Engineer: The target is L-fucose mutarotase: MLKGIHPALSPELLKTLAEMGHGDEIVLADAHFPAHSLHKNVIRADGISIDILLEAITPLFEFDAYVDAPLLMMKAVEGDSLDPNVETRYLNAIESAVGFTPNLTCLERFDFYTRAKQAYAVVVSGEIAKYGNIIIKKGVTPIL

The starting antibody Fv, numbered sequentially along each chain, is: VH: EVTLKESGPALVKPTQTLTLTCTFSGFSASSDKVGLGWIRQPPGKALEWLANIYWIDIKFYNPSLKNRLTISKDTSKNQVVLTMTNMDPVDTATYYCARIKFLAFGVWGQGTMVTVSS VL: DIQMTQSPSSLSASVGDRVTITCLASEDIRGYLAWYQQKPGKAPKLLIYAASELESGVPSRFSGSGSGTDYTLTISSLQPEDFATYYCQQVKNNIYTFGGGTKVEIK

Computed backbone of the complex, before any changes:
Amino acid sequence: MLKGIHPALSPELLKTLAEMGHGDEIVLADAHFPAHSLHKNVIRADGISIDILLEAITPLFEFDAYVDAPLLMMKAVEGDSLDPNVETRYLNAIESAVGFTPNLTCLERFDFYTRAKQAYAVVVSGEIAKYGNIIIKKGVTPIL
Amino acid sequence: EVTLKESGPALVKPTQTLTLTCTFSGFSASSDKVGLGWIRQPPGKALEWLANIYWIDIKFYNPSLKNRLTISKDTSKNQVVLTMTNMDPVDTATYYCARIKFLAFGVWGQGTMVTVSS
Amino acid sequence: DIQMTQSPSSLSASVGDRVTITCLASEDIRGYLAWYQQKPGKAPKLLIYAASELESGVPSRFSGSGSGTDYTLTISSLQPEDFATYYCQQVKNNIYTFGGGTKVEIK
Repeated sequence: MLKGIHPALSPELLKTLAEMGHGDEIVLADAHFPAHSLHKNVIRADGISIDILLEAITPLFEFDAYVDAPLLMMKAVEGDSLDPNVETRYLNAIESAVGFTPNLTCLERFDFYTRAKQAYAVVVSGEIAKYGNIIIKKGVTPIL
Repeated sequence: EVTLKESGPALVKPTQTLTLTCTFSGFSASSDKVGLGWIRQPPGKALEWLANIYWIDIKFYNPSLKNRLTISKDTSKNQVVLTMTNMDPVDTATYYCARIKFLAFGVWGQGTMVTVSS
Repeated sequence: DIQMTQSPSSLSASVGDRVTITCLASEDIRGYLAWYQQKPGKAPKLLIYAASELESGVPSRFSGSGSGTDYTLTISSLQPEDFATYYCQQVKNNIYTFGGGTKVEIK
């Protein structure tokens, strides 16, 4: 446990966030997501919901300013139901942590999987919501 | 108690640049991590959003006006400043400053009327 | 640019009436819609955010509903102090658009 660092941030996750460069993406995956089948760099955060991971990560993390939407989520496939509050819960967590709401775009399921394969890492969470995956694009960290 | 107060000229001539200041109190922009926005309302007409600024210096502008607008902050004075160039009589309106809460405007100033005429 | 069509533009109602005001967005705004009340000579006041979330201190007779492109503000039992103009506001990708307003007059 480090002072000023949220306890949801494992040493491996902290290392990964520090290694990521401008334009690198990280996937926060719900518990249904086939992370180990899709990606070689999987970080486990079992039992931690994605809104908590967002609260922990986003204060350390500049969003990419050169894209229309640094946040990406999945669309539900036709004929499936979606908890209408999942996206709102995530955006509220980000706003509470960093003081603004970044732009967000939703991708079709297979486009999301393609994008996730290209990410720097995939974090597997305890989030049980269907379509609860979110990709975050890192921006330039200002020097303090 | 949260307060916002708009200040600036009541009268501006066509082509001049308008500068409006929002002075806020009762919260810390950095520790409360909040944003501020500008909205205007021509007499008898609907509200029109102009620009937002967040404490981390992220800015968003109304696309139809973005070439005329600049928003900035002075954290040492608890102020947000809006500049609008090339004023025209159609820009006559009450100008409001407001605090942003989850993609909405939760606290508003009383507004300042700006008239643009020769 | 997302356009908001608000209807009706005005209405008259009696104290105790149920009043509904609608906003139609030109595209899906995913529930990111707010409602404001504005009395003559005053700044707007936030009533509802995120389509259905009641702002603190707002009477429970106000409620919001809707999804996609269609949104509704309801006043379940109109009171004399509810005389005002009501505005909806969408926000998608941090670009804000207001509806044209609905003036509510009390008989």

Analyst: All structures and binding outcomes here are computed estimates, untested by experiment.

Engineer: The first step is heavy-chain Phe60Tyr/light-chain Gly31Leu. The phenylalanine grazes target Asn103, and the glycine has no steady contact. Does this undermine what the starting design does well?

Analyst: Yes, predicted binding weakens, so the start remains the working design. The variant has no reliable pose, and neither mutation can be singled out.

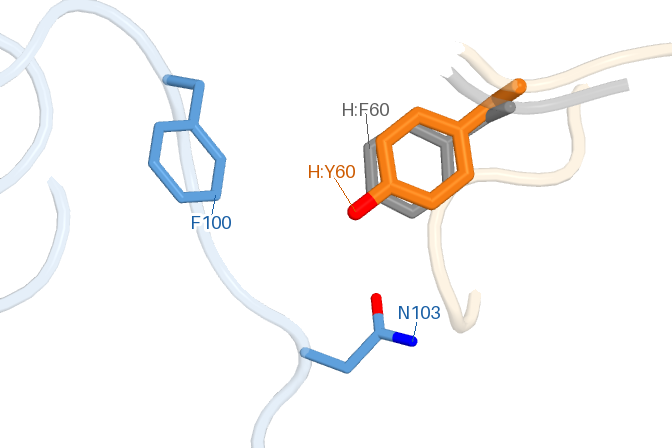
Heavy-chain Phe60Tyr near target Phe100 and Asn103, with the old side chain gray, the new one orange and target residues blue. These views use one predicted model apiece and draw its polar contacts as dashes; the discussion ignores those that don't recur across predictions.

Engineer: Heavy-chain Tyr54Ile/Phe102Arg replaces a tyrosine lying against target Gly99 and Phe100, and a phenylalanine that touches target Asn92 and hydrogen-bonds through its backbone to Glu95. How well does this bind?

Analyst: Probably far less well, so both are dropped. No dependable pose emerges, but losing two aromatic rings may cost important packing.

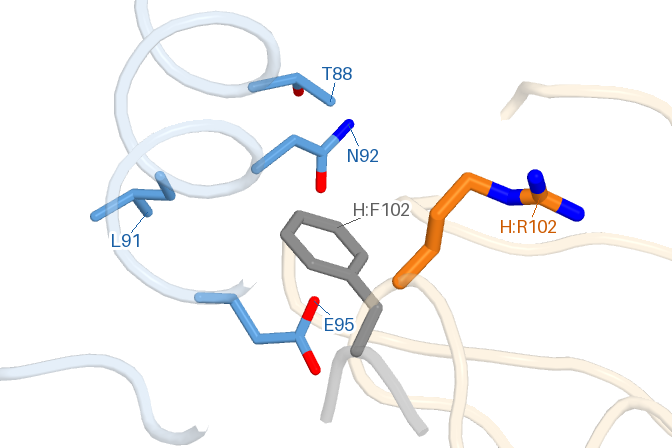
Heavy-chain Phe102Arg with target Thr88, Leu91, Asn92 and Glu95.

Engineer: In heavy-chain Leu103Met/light-chain Tyr96Trp, the leucine rests on target Thr101 and the tyrosine lacks a steady contact. Which binds more tightly, variant or working design?

Analyst: The working design, by a wide predicted margin, and it stays. The variant's placement is uncertain. Either methionine's different shape or tryptophan's bulk might disturb the binding loops.

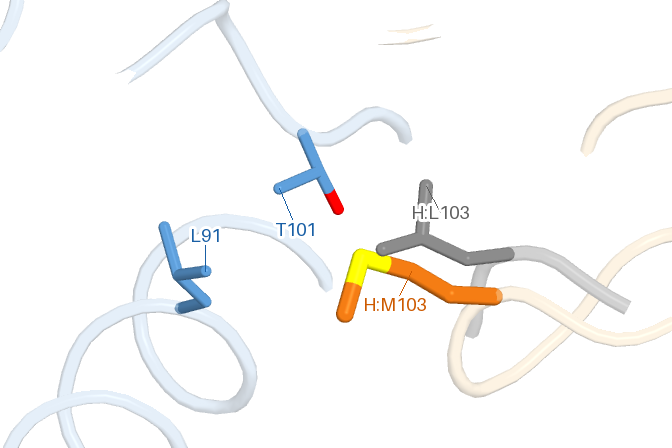
Heavy-chain Leu103Met with target Leu91 and Thr101.

Engineer: Heavy-chain Leu103Lys/light-chain Tyr32Ala replaces that same leucine, plus a tyrosine that hydrogen-bonds to target Glu87 and leans against it and Leu91. Would this disrupt binding?

Analyst: Yes, binding is predicted to suffer, and the pair is discarded. Without a trustworthy pose, I can only suspect the added charge or the loss of the tyrosine's contacts.

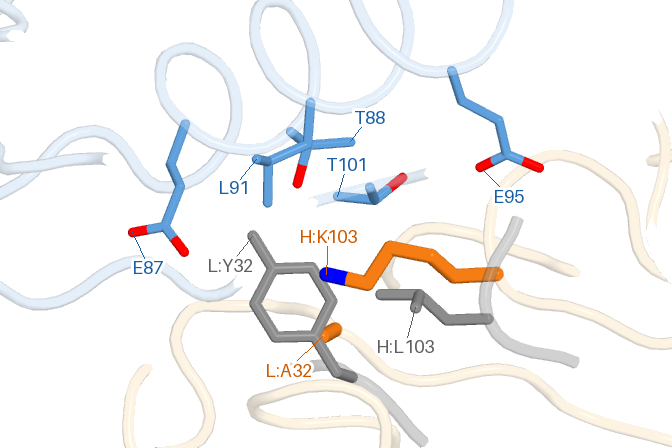
Heavy-chain Leu103Lys/light-chain Tyr32Ala with target Glu87, Leu91, Glu95 and Thr101.

Engineer: Heavy-chain Ile58Leu/light-chain Tyr32Phe reshapes a side chain touching target Phe100 and removes the hydroxyl from the tyrosine bonded to target Glu87. Does it undermine the working design?

Analyst: Yes, severely in the predictions, so neither is kept. No clear pose remains. Phenylalanine cannot supply that hydrogen bond, which may matter, though isoleucine's branching could matter too.

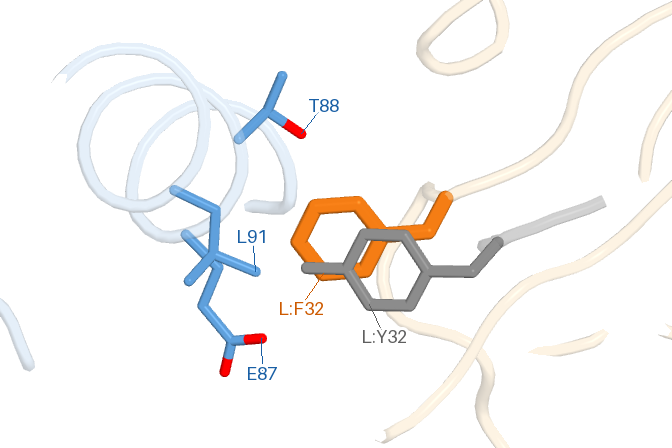
Light-chain Tyr32Phe with target Glu87, Thr88 and Leu91.

Engineer: Light-chain Gly31Leu/Tyr32Lys changes the noncontacting glycine and the tyrosine on target Glu87 and Leu91. How well does the antibody bind afterward?

Analyst: Probably better than before, and this becomes the working design. The leucine settles against target Pro84 and Asn85, and the lysine forms a salt bridge with Glu87. Heavy-chain Tyr54 loses contact with target Gly99. Charge pairing and fresh packing plausibly outweigh the lost ring, although their contributions cannot be separated.

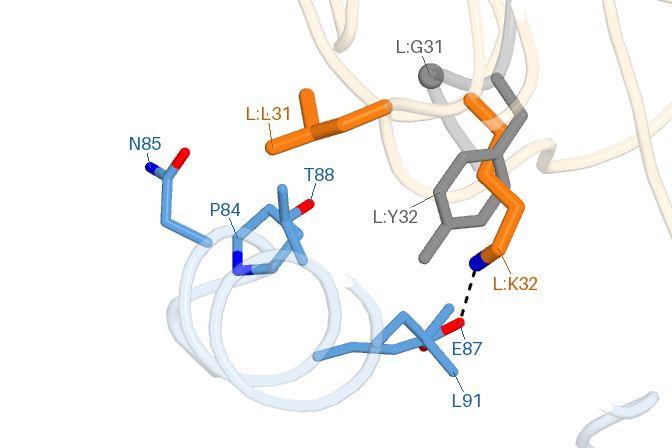
Light-chain Gly31Leu/Tyr32Lys with target Pro84, Asn85, Glu87 and Leu91.

Engineer: Light-chain Lys32Tyr/Lys92Leu replaces that salt-bridging lysine and another with no steady contact. Is this variant or the working design the tighter binder?

Analyst: The working design is predicted to be, so both lysines stay. The tyrosine regains its hydrogen bond and packing, heavy-chain Tyr54 recovers target Gly99, and heavy-chain Phe102 reaches target Thr88 and Leu91. The salt bridge may be worth more than these gains, but the second mutation clouds that inference.

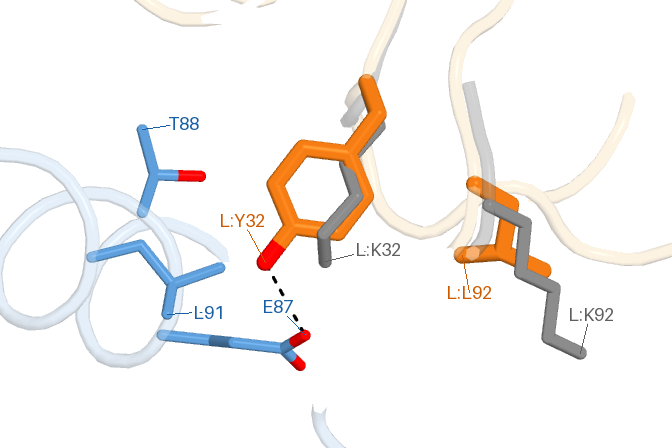
Light-chain Lys32Tyr/Lys92Leu with target Glu87, Thr88 and Leu91.

Engineer: Light-chain Arg30 lies against target Glu87 and Cys106 and salt-bridges to the glutamate. Would Arg30Phe disrupt binding?

Analyst: Yes, predicted binding falls sharply, and arginine stays. The variant finds no convincing pose. A nonpolar ring offers a carboxylate neither charge nor a hydrogen bond, which is the likely cause.

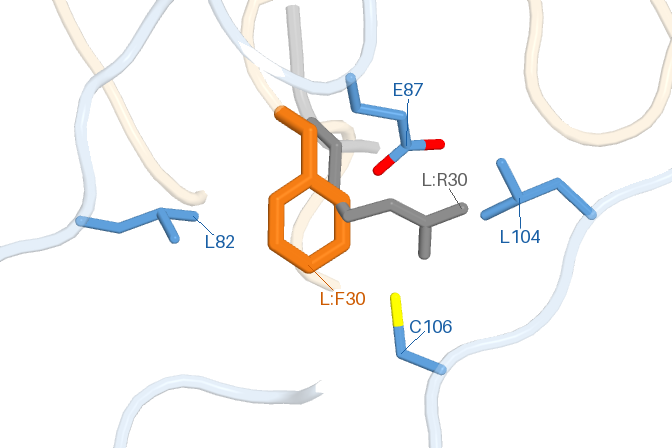
Light-chain Arg30Phe with target Leu82, Glu87, Leu104 and Cys106.

Engineer: In heavy-chain Ile56Val/light-chain Leu31Tyr, the isoleucine touches target Phe100, and the leucine target Pro84 and Asn85. How well does this bind?

Analyst: Probably about as well as before, and it is not adopted. Valine still reaches target Phe100, while tyrosine keeps only Pro84. Light-chain Ala50 meets target Thr88 and light-chain Asn94 hydrogen-bonds to target Thr101, but heavy-chain Lys33 leaves target Val98. The gains and losses may cancel.

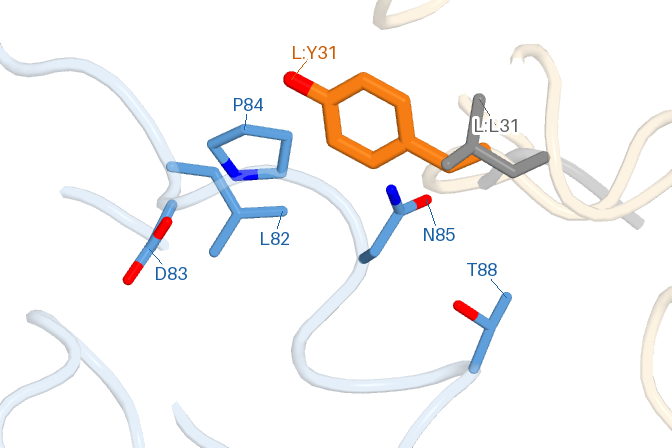
Light-chain Leu31Tyr with target Asp83, Pro84, Asn85 and Thr88.

Engineer: Heavy-chain Tyr54Asp/light-chain Leu31Tyr repeats the change beside target Pro84 and Asn85 and replaces the ring on target Phe100. Which binds more tightly, this or the working design?

Analyst: The working design is expected to, by far, and is retained. The variant has no reliable pose. Since the light-chain mutation is tolerated in the previous step, suspicion falls on aspartate, a poor partner for a hydrophobic ring.

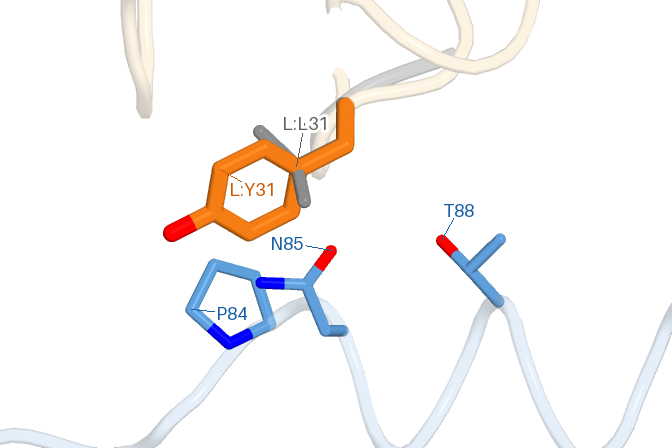
Light-chain Leu31Tyr, laid onto the earlier design's pose, with target Pro84, Asn85 and Thr88.

Engineer: In heavy-chain Phe60Tyr/Ile100Thr, the phenylalanine only brushes target Phe100 and Asn103, and the isoleucine target Glu95. Does this undermine what already works?

Analyst: No, it is predicted to build on it, and both join the working design. The tyrosine skims target Phe100, Thr101 and Asn103, while the threonine makes no steady contact. Heavy-chain Phe102 gains target Thr88 and Leu91 but loses its backbone bond to Glu95. Heavy-chain Leu103 leaves target Thr101, and light-chain Arg30 leaves target Cys106. The benefit may be indirect, through better seating on the target helix.

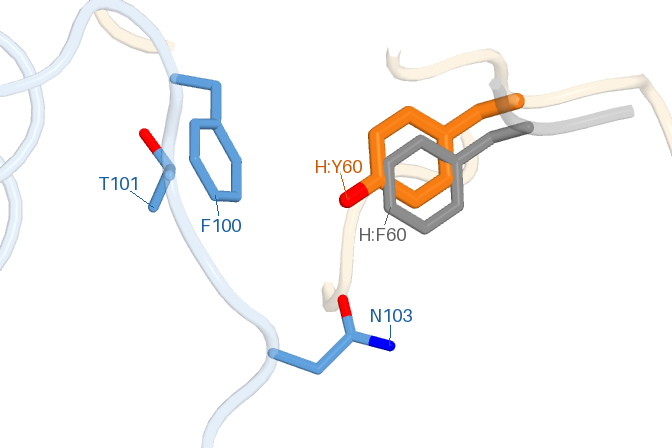
Heavy-chain Phe60Tyr with target Phe100, Thr101 and Asn103.

Engineer: Heavy-chain Leu103 now has no steady target contact. Would Leu103His disrupt binding?

Analyst: Yes, the predicted loss is large, so leucine stays. There is no dependable pose, and contacts do not explain the result. Together with the methionine and lysine variants, it suggests that leucine's shape supports the loop.

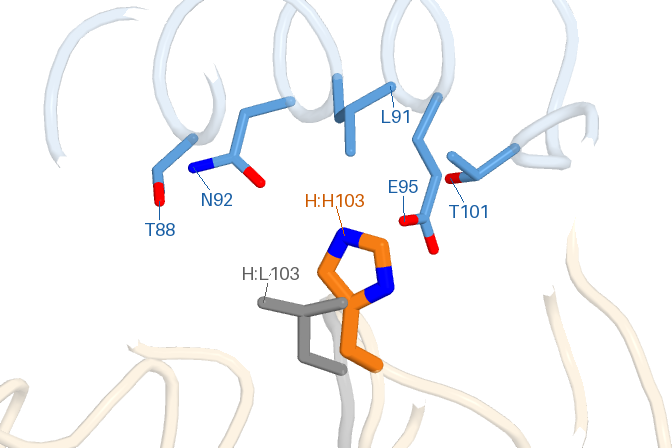
Heavy-chain Leu103His with target Leu91, Asn92, Glu95 and Thr101.

Engineer: Heavy-chain Ile56Leu/light-chain Arg30His replaces the isoleucine on target Phe100 and the arginine that touches and salt-bridges target Glu87. Does it undermine the working design?

Analyst: No, it keeps pace in the predictions, though it is not carried forward. The leucine loses steady contact, the histidine touches and hydrogen-bonds to target Glu87, and heavy-chain Phe102 gains target Thr101. Unlike phenylalanine, histidine remains a polar partner for the glutamate, which may explain the tolerance.

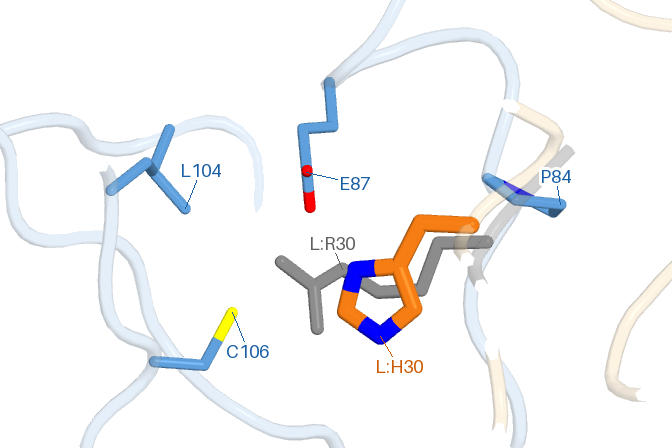
Light-chain Arg30His with target Pro84, Glu87, Leu104 and Cys106.

Engineer: Heavy-chain Ile56Phe enlarges that side chain on target Phe100. How well does the antibody bind then?

Analyst: Probably about as well as before, so isoleucine remains. The new ring merely grazes target Val98, suggesting that this position's contact with target Phe100 is dispensable.

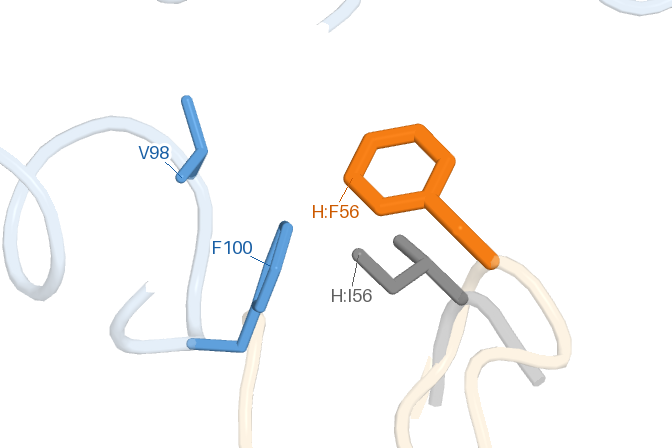
Heavy-chain Ile56Phe with target Val98 and Phe100.

Engineer: In heavy-chain Lys101Asn/light-chain Asn93Leu, the lysine brushes target Glu95, while the original asparagine touches target Asn103 and hydrogen-bonds to the backbone of Leu104. Which binds more tightly, variant or working design?

Analyst: Neither; their predictions look equivalent, and the working design stands. The new asparagine still brushes target Glu95, and leucine keeps Asn103 without the bond to Leu104. Heavy-chain Phe102 regains its backbone bond to target Glu95 and heavy-chain Leu103 returns to target Thr101, perhaps compensating.

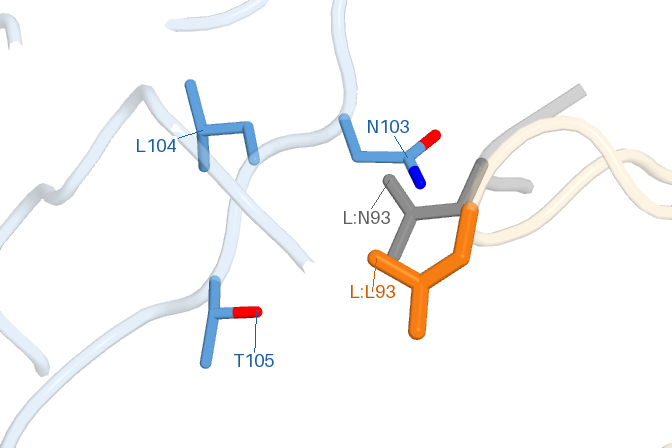
Light-chain Asn93Leu with target Asn103, Leu104 and Thr105.

Engineer: Heavy-chain Phe102 lies across target Thr88, Leu91, Asn92 and Glu95. Would Phe102His disrupt binding?

Analyst: Yes, modeled binding weakens, so phenylalanine stays. Histidine hydrogen-bonds to target Asn92 and Glu95, with a backbone bond to the latter too. Heavy-chain Leu103 regains target Thr101 and light-chain Arg30 target Cys106, while light-chain Asn93 loses its bond to target Leu104. Polar bonds apparently cannot replace broad hydrophobic packing here.

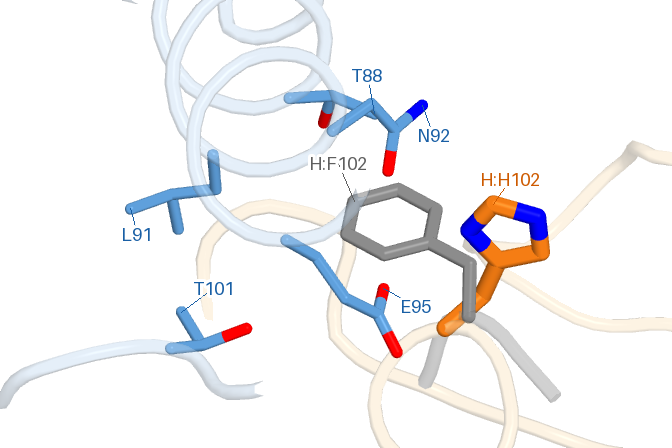
Heavy-chain Phe102His with target Thr88, Leu91, Asn92 and Glu95.

Engineer: Light-chain Val91Ala trims a residue with no steady target contact. Does it undermine the working design?

Analyst: No, predicted binding improves, and the mutation is kept. Alanine makes no steady contact either. However, heavy-chain Phe102 recovers its backbone bond to target Glu95, heavy-chain Leu103 meets target Thr101, and light-chain Arg30 hydrogen-bonds to the backbone of target Leu104. Light-chain Asn93 releases target Asn103 and Leu104. The smaller side chain may let neighboring loops settle differently.

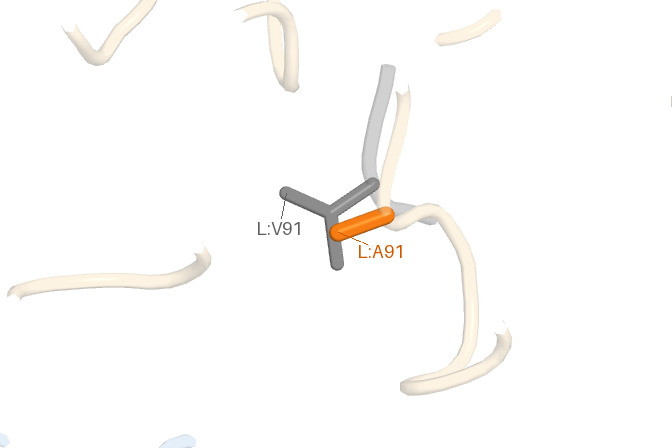
Light-chain Val91Ala, with no target residue close enough to draw.

Engineer: Which design is best overall?

Analyst: The one carrying heavy-chain Phe60Tyr/Ile100Thr and light-chain Gly31Leu/Tyr32Lys/Val91Ala. It is predicted to bind far better than the start, with a confidently modeled interface. Its sequence is: VH: EVTLKESGPALVKPTQTLTLTCTFSGFSASSDKVGLGWIRQPPGKALEWLANIYWIDIKYYNPSLKNRLTISKDTSKNQVVLTMTNMDPVDTATYYCARTKFLAFGVWGQGTMVTVSS VL: DIQMTQSPSSLSASVGDRVTITCLASEDIRLKLAWYQQKPGKAPKLLIYAASELESGVPSRFSGSGSGTDYTLTISSLQPEDFATYYCQQAKNNIYTFGGGTKVEIK

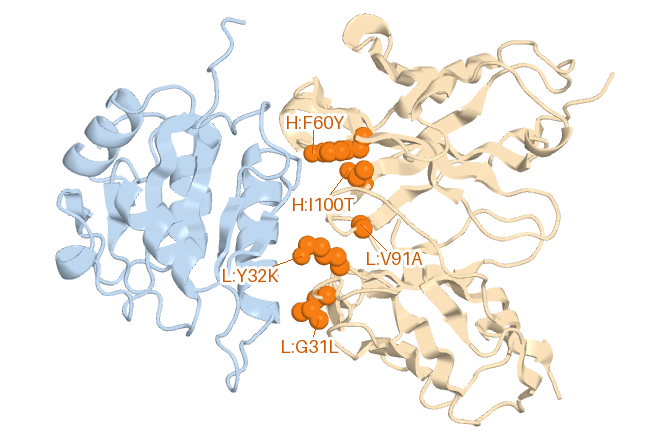
The final complex, with the target pale blue, the binder pale orange and side chains that differ from the start as orange spheres.

Engineer: What does this target want from a binder?

Analyst: The predictions favor positive, hydrogen-bonding partners for target Glu87, supplied by light-chain Arg30 and Lys32, with light-chain Leu31 covering target Pro84 and Asn85. They favor a hydrophobic ring at heavy-chain 102, spanning target Thr88, Leu91, Asn92 and Glu95, and leucine at heavy-chain 103 beside target Thr101.

Target Phe100 appears to want aromatic or aliphatic neighbors, namely heavy-chain Tyr54 and Ile58, while heavy-chain 56 accepts several hydrophobic shapes. Heavy-chain Lys33 adds a hydrogen bond to the backbone of target Ala97, and light-chain Asn94 bonds to target Thr101 and Asn103, though neither position is varied. Away from direct contact, alanine is favored over valine at light-chain 91.

The predictions argue against phenylalanine at light-chain 30 and histidine at heavy-chain 102 or 103. Less certainly, because the mutations come in pairs, they also disfavor nonpolar residues at light-chain 32 and losing the ring at heavy-chain 54.